# Designing a minibinder against a PD(D/E)XK endonuclease domain protein

The target is a protein from Pseudomonadota that contains a PD(D/E)XK endonuclease domain, and the sequence used here may be just one domain of it. The binding site spans an N-terminal helix, several strands and the loops around them.

Target sequence: MPRLDTRLEAEGAEFLVLGQLLLQKIASYKTYTNMPGYDLVATNPESHKSAMVQVKSRWRTGAAGFPIKNFDCDFVVVVLLNRGSKDGKKEVLPPKYYVFPVNVIESAPRSKNWGKVNLRDIPNYESYENQWYLVSDFLA

The binder is an 82-residue protein rich in β-strands.

Starting sequence: DEVEQYQSLDDDDLDVFVFATKKSDGIWKVDTMAESDGKETPFSFLIPNNSSVRFEVKVASGKIYTVEIDIKNGELSISIVN

The predicted pose of the binder on its target:
Amino acid sequence: MPRLDTRLEAEGAEFLVLGQLLLQKIASYKTYTNMPGYDLVATNPESHKSAMVQVKSRWRTGAAGFPIKNFDCDFVVVVLLNRGSKDGKKEVLPPKYYVFPVNVIESAPRSKNWGKVNLRDIPNYESYENQWYLVSDFLA
Amino acid sequence: DEVEQYQSLDDDDLDVFVFATKKSDGIWKVDTMAESDGKETPFSFLIPNNSSVRFEVKVASGKIYTVEIDIKNGELSISIVN
């Protein structure tokens, strides 16, 4: 069946990440302008710190590569939406979230021409799953 | 190498990755990569705001995808149009 509009997919992934941050009691806001390098701002009003968060998503279950060219942010959150596949052969699963400090992504292996990072090539990538505390610790 | 927007489109045997960078008032550079079965096919375009571009990709099965990249009011989208 036809895939959703990619604008809606990207927007939906950003709102999912926003929701995760808010449920972790991290005050966060979506940018409504096309800011280079990030999609969300997480804040701590007591420390007066903020964190710029870039969101990358993949719709198809099992897809894990993402290109990245802009590192002007504090975190890259990768969302595996796990929506199955067009041919119906892949399972629909809950989304997975990986919270990466940007330096982890910036130092990761990536393709020369496109800067594509394969999630599975990031050292110890599983250890970043649902690690929202990395954001709250940065804001402390 | 600033990128204004990024999106991807996942089909069963074709992935499309797009970076759209605002170059000047009303002009966008659209850098694309279509990937199927390990084969990467890059395309690059300069298009105005509120316009689109299409290109074709033939995958190993013989299927031909027509990919459309649209900039509407400064917002990127990708679709398969066949």
């Amino acid at each position: 069946m036809p895939r959703l509009d990619t604008r809606l997919e990207a927007e939906g992934a950003e709102f999912l990440v926003l929701g995760q941050l808010l449920l972790q009691k991290i005050a966060s806001y979506k940018t409504y302008t096309n800011m280079p390098g990030y999609d969300l701002v997480a804040t701590n009003p007591e420390s007066h710190k903020s964190a710029m968060v870039q969101v990358k998503s993949r719709w198809r279950t099992g897809a894990a590569g993402f290109p990245i060219k802009n590192f002007d942010c504090d975190f890259v959150v990768v969302v595996l939406l796990n929506r199955g596949s067009k041919d119906g052969k892949k399972e629909v699963l809950p989304p997975k979230y990986y919270v990466f400090p940007v330096n982890v992504i910036e130092s990761a292996p990536r393709s020369k021409n496109w800067g594509k990072v394969n999630l599975r090539d990031i050292p110890n990538y599983e250890s970043y799953e649902n690690q929202w505390y990395l954001v709250s610790d940065f804001l402390a | 190498d600033e990128v204004e927007q990024y999106q991807s489109l996942d089909d069963d045997d074709l992935d499309v990755f797009v970076f759209a960078t605002k170059k000047s008032d009303g002009i966008w550079k659209v850098d694309t990569m279509a990937e199927s079965d390990g084969k990467e096919t890059p395309f690059s375009f300069l298009i105005p705001n509120n316009s689109s571009v299409r290109f074709e990709v033939k995958v190993a099965s013989g299927k031909i995808y027509t990919v459309e990249i649209d900039i509407k009011n400064g917002e990127l989208s990708i679709s398969i149009v066949n």

Every structure and outcome here comes from computational prediction, and none is measured. Each trial mutates the best binder so far, called the template, and is compared with it.

At the start, the binder's D10 and D15 form salt bridges with target R58, and D15 also pairs with target R60. Binder F17 and F19 rest on target P67, while F19 and M33 touch target W114.

## The rim of the interface

What does E4Q do to a glutamate in the binder's first strand that only grazes target N34? Predicted binding is unchanged, and the template stays. The glutamine brushes target K69 instead. With so little contact either way, the charge probably counts for little.

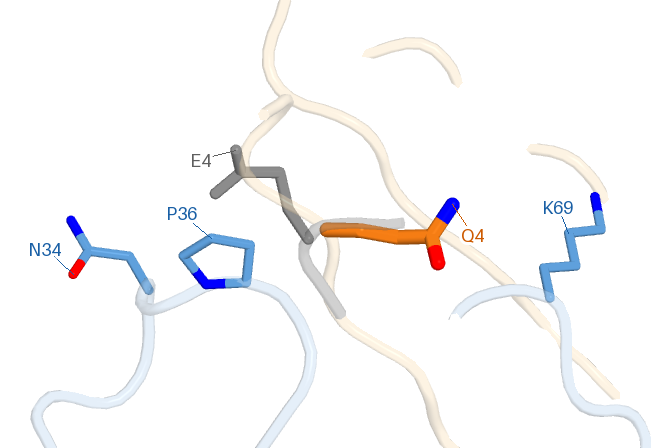
Binder mutation E4Q near target N34, P36 and K69, with the old side chain in gray, the new one in orange and target residues in blue. Here and below, any dashes link polar atoms that lie close in one sampled model; some don't hold up in repeat predictions, and the text doesn't count them.

How does S77D fare in the binder's seventh strand, where the serine is just within reach of target R7? Predicted affinity holds about level, so the serine stays. The aspartate forms a salt bridge with target R7 and hydrogen bonds with target T6, but it also sits close to target D5. Repulsion between the acids may cancel the gains.

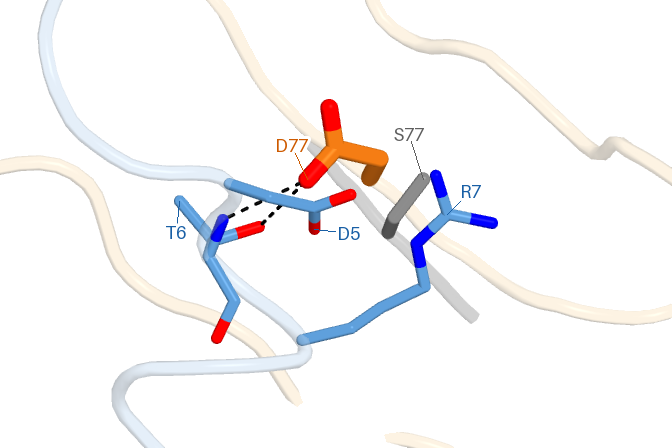
Binder mutation S77D beside target D5, T6 and R7.

What follows from P42F, which replaces a proline in the binder's fourth strand that skims target W114? The variant is expected to be a stronger binder and becomes the template. The phenylalanine lies against target N113 and W114. Its broad ring likely covers more of the tryptophan's nonpolar surface, and removing a proline may also suit the strand.

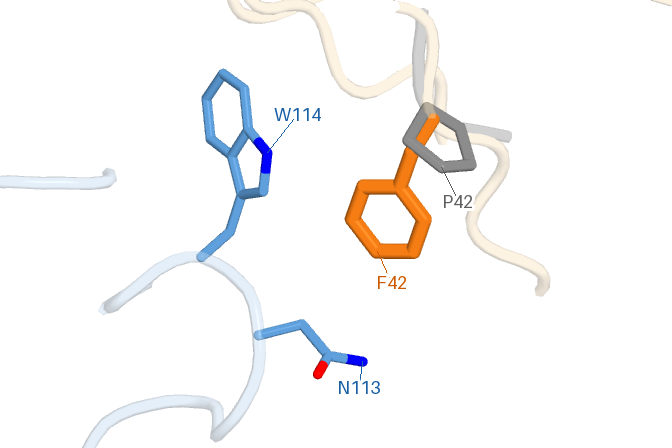
Binder mutation P42F with target N113 and W114.

What does E4Q do on this template, where the glutamate lightly touches target K69? Again predicted binding is essentially unchanged, and the mutation is set aside. The glutamine finds no lasting partner, which suggests that this position contributes little.

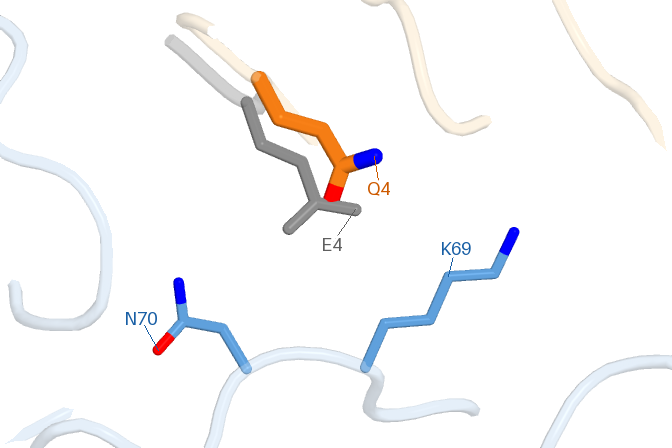
Binder mutation E4Q near target K69 and N70.

## The first strand and the face of the sheet

Binder Q7 lies against target T6 and R7, hydrogen bonding to T6 and to the backbone of R7, so what happens with Q7D? Predicted affinity falls, and the glutamine stays. The aspartate keeps a hydrogen bond to target T6 but loses the packing and all contact with target R7. Elsewhere, binder Y6 leaves target K56 and the backbone of binder I78 lets go of target T6. An acid beside an arginine looks attractive, but this one is probably too short to follow the helix surface.

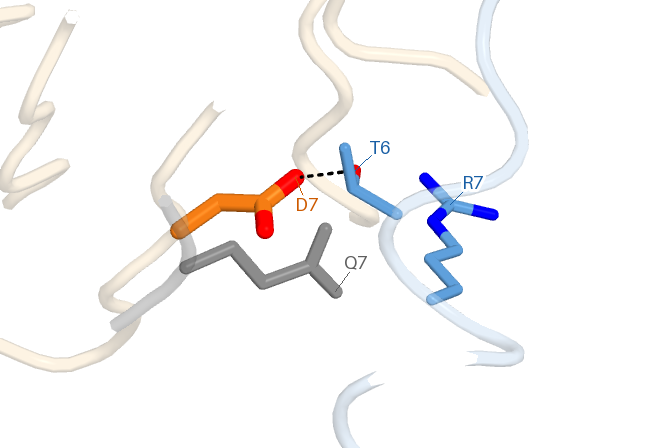
Binder mutation Q7D beside target T6 and R7.

What comes of V3I, at a binder valine that makes glancing contact with target N34 and P36? Predicted binding is about the same, and the template is unaltered. The isoleucine settles against target N34, but an extra methyl group beside a polar residue probably buries little that matters.

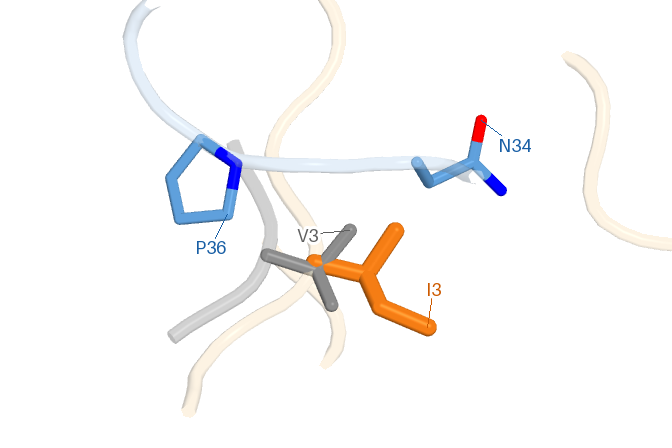
Binder mutation V3I near target N34 and P36.

What about D31Y+S77T, where binder D31 grazes target K69 and W114, and binder S77 grazes target D5 and T6? Predicted affinity falls sharply, and neither mutation is kept. The binder can no longer be placed on the target with confidence, so there are no reliable contacts to explain the loss. Either the bulky tyrosine or the branched threonine could be responsible, or both.

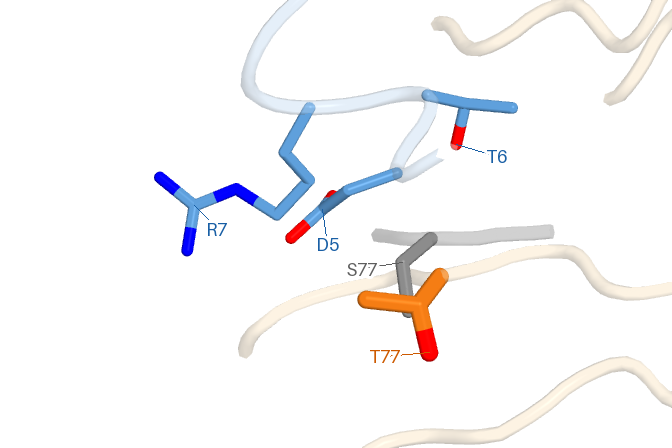
Binder mutation S77T with target D5, T6 and R7.

How does the interface respond to F19Y, which adds a hydroxyl to a binder ring nestled among target P67, K69 and W114? Predicted affinity hardly moves, so the phenylalanine remains. The tyrosine touches the same residues, and nearby binder E4 gains a salt bridge with target K69. The ring appears to do the work, with the hydroxyl merely tolerated.

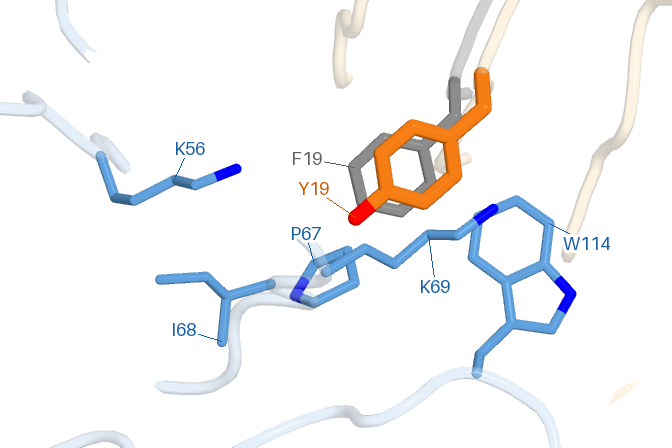
Binder mutation F19Y among target P67, K69 and W114.

What does Q7V do, putting a nonpolar residue in place of the binder glutamine that packs and hydrogen bonds with target T6 and R7? This variant is expected to be a weaker binder and is dropped. The valine touches only target T6 and makes no hydrogen bond. Valine generally suits a strand, but like aspartate it seems to lack the reach needed here.

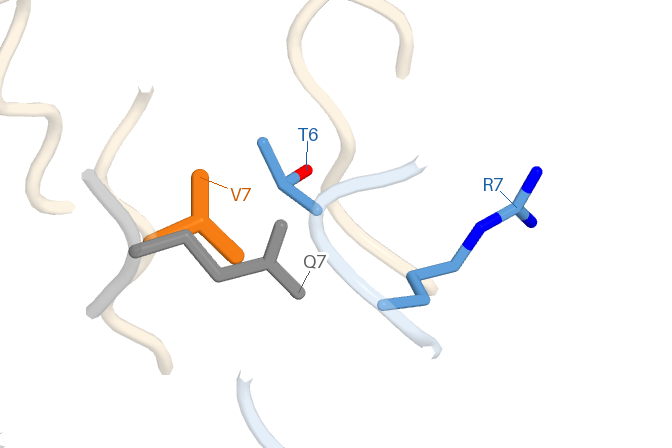
Binder mutation Q7V beside target T6 and R7.

Binder M33 rests on target W114, and binder S77 skims target D5 and T6, so where does M33W+S77Q lead? Predicted binding is greatly reduced, and the template stands. No dependable model of the complex emerges. A rigid tryptophan might crowd a spot that flexible methionine fits, but its effect cannot be separated from that of the glutamine.

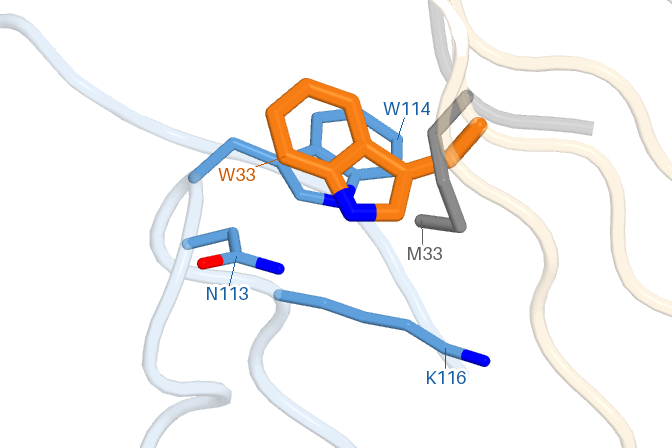
Binder mutation M33W with target N113, W114 and K116.

## The N terminus, the acidic patch and the fourth strand

What is the effect of E2Y in the binder's N-terminal loop, where the glutamate only brushes target P36? Predicted binding is improved, and Y2 joins F42 in the template. The tyrosine lies against target P36. Aromatic rings often stack well on proline, which is a plausible source of the gain.

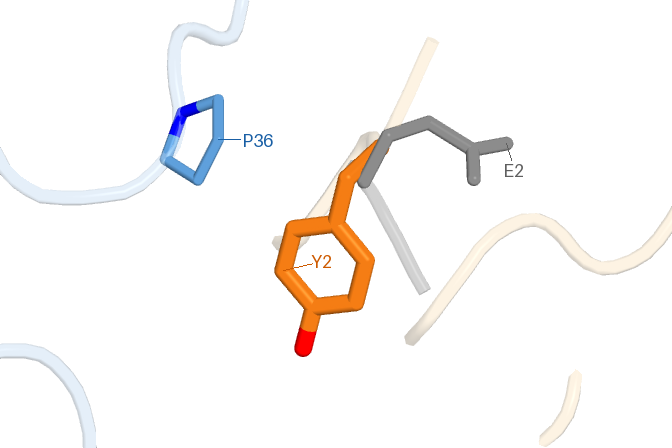
Binder mutation E2Y next to target P36.

What happens with Y2K+D15E, which replaces that tyrosine on target P36 and lengthens the binder acid paired with target R58 and R60? Predicted affinity drops, and both mutations are discarded. The lysine leaves the proline and forms salt bridges with target E14 and D39, while its backbone hydrogen bonds to target N34. The glutamate keeps both arginines and adds target K116. Exposed ion pairs may be worth less than the lost ring packing, or the longer acid may fit less well. This trial cannot tell which.

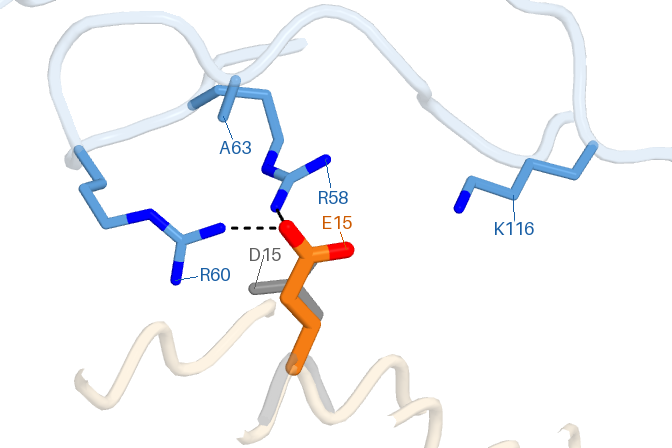
Binder mutation D15E among target R58, R60 and K116.

Binder E4 makes light contact with target K69 and N70, while binder D10 pairs with target R58, packs against target W59 and R60 and hydrogen bonds to their backbone. What does E4S+D10R do? The variant is expected to be a much weaker binder, and it is not carried forward. Its position on the target becomes too uncertain to read contacts from. D10R is the likelier cause, since it puts a long positive side chain between target arginines, although it is not tested alone.

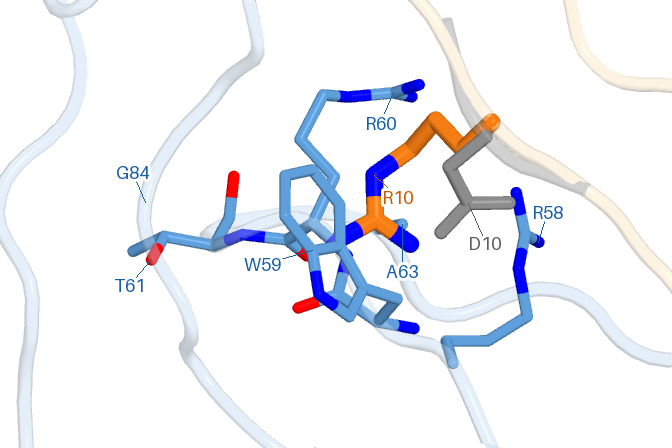
Binder mutation D10R near target R58, W59 and R60, with the variant laid onto the earlier design's pose.

How does E4R+F42Y fare, given that binder E4 grazes target K69 and N70, and binder F42 covers target N113 and W114? Predicted binding is reduced, so the template keeps both residues. The tyrosine preserves the packing and adds a hydrogen bond to target N113. The arginine just reaches target K69, and binder Y2 slips off target P36. That slip or the neighbouring positive charges could contribute, but neither mutation can be singled out.

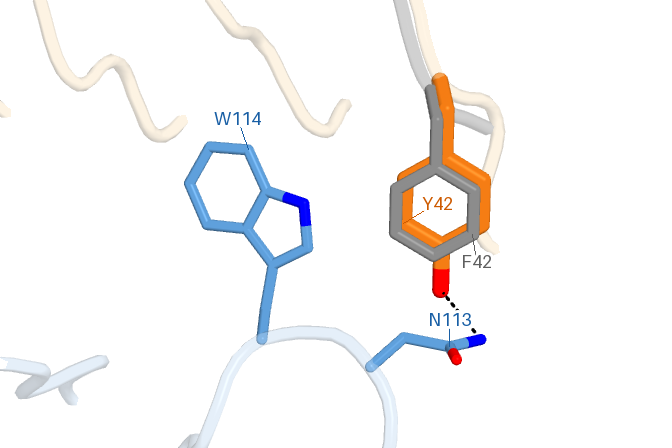
Binder mutation F42Y with target N113 and W114.

## Along the target's helix

What results from Q7R+S8N, which changes the binder glutamine bonded to target T6 and R7, along with a serine loosely touching target T6, E9, S57 and R58? Predicted affinity rises, and both mutations enter the template. The arginine gives up the glutamine's hydrogen bonds and packs against target A10, while the asparagine hydrogen bonds to the backbone of target S57.

Set beside aspartate and valine, this suggests that length matters more at binder position 7 than any particular hydrogen bond, although N8 could account for the gain. Binder Y2 also loses its packing on target P36, so that contact is evidently not essential to the prediction.

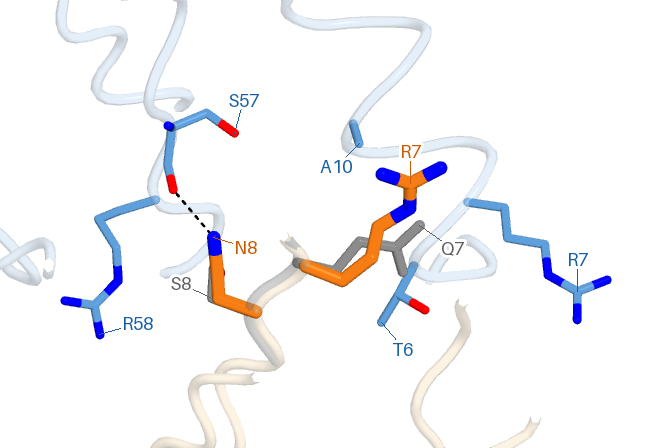
Binder mutations Q7R+S8N with target T6, R7, A10, S57 and R58.

What does E75R+I80L do in the binder's seventh strand, where E75 lies against target R7 and I80 has no stable contact with the target? Predicted affinity falls, and the template is retained. The new arginine only skims target R7 and E11, and the leucine stays clear of the target. Replacing an acid with a positive charge beside target R7 is a likely cost, though the leucine could also affect the binder's fold.

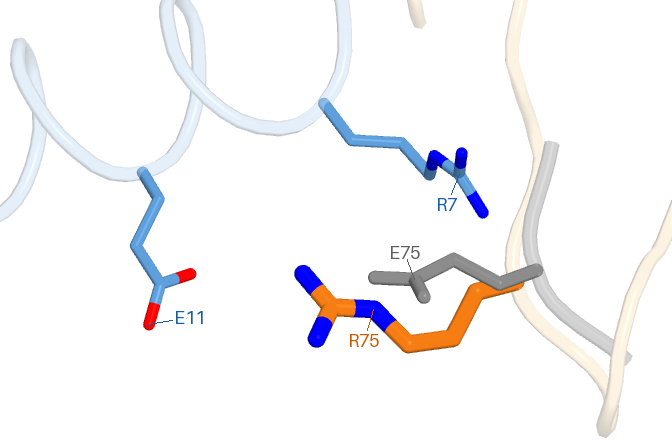
Binder mutation E75R near target R7 and E11.

## The whole interface

The best design overall carries E2Y+Q7R+S8N+P42F. It is expected to be a much stronger binder than the starting design, and its interface is modelled with confidence.

Final sequence: DYVEQYRNLDDDDLDVFVFATKKSDGIWKVDTMAESDGKETFFSFLIPNNSSVRFEVKVASGKIYTVEIDIKNGELSISIVN

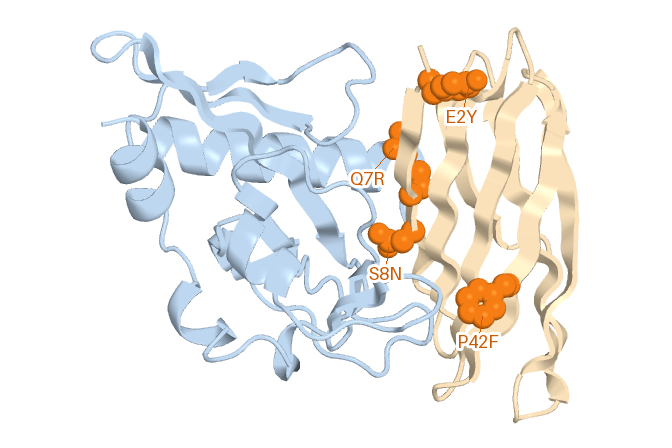
The whole final complex, with the target in pale blue, the binder in pale orange and the side chains that differ from the start as orange spheres.

The predictions favor acidic side chains facing the target's basic residues. Binder D10 and D15 meet target R58, D15 also meets R60, D11 pairs with K86 and E35 pairs with K116. Binder D70 and E75 lie by target R7.

They also favor a nonpolar face over target P67 and W114, made of binder F17, F19, M33 and F42, with tyrosine tolerated at position 19. In the first strand, the preferred combination is a long side chain at position 7 and an asparagine at position 8 that reaches the backbone of target S57. Tyrosine at position 2 helps predicted binding, though its contact with target P36 does not persist.

The predictions argue against short side chains at binder position 7. Less firmly, because these mutations come only in pairs, they argue against arginine at positions 4, 10 and 75 and against large rings at 31 and 33. Extra salt bridges and hydrogen bonds do not reliably raise predicted affinity, while the clearest gains from single mutations come from laying an aromatic ring on a nonpolar patch that the binder had only grazed.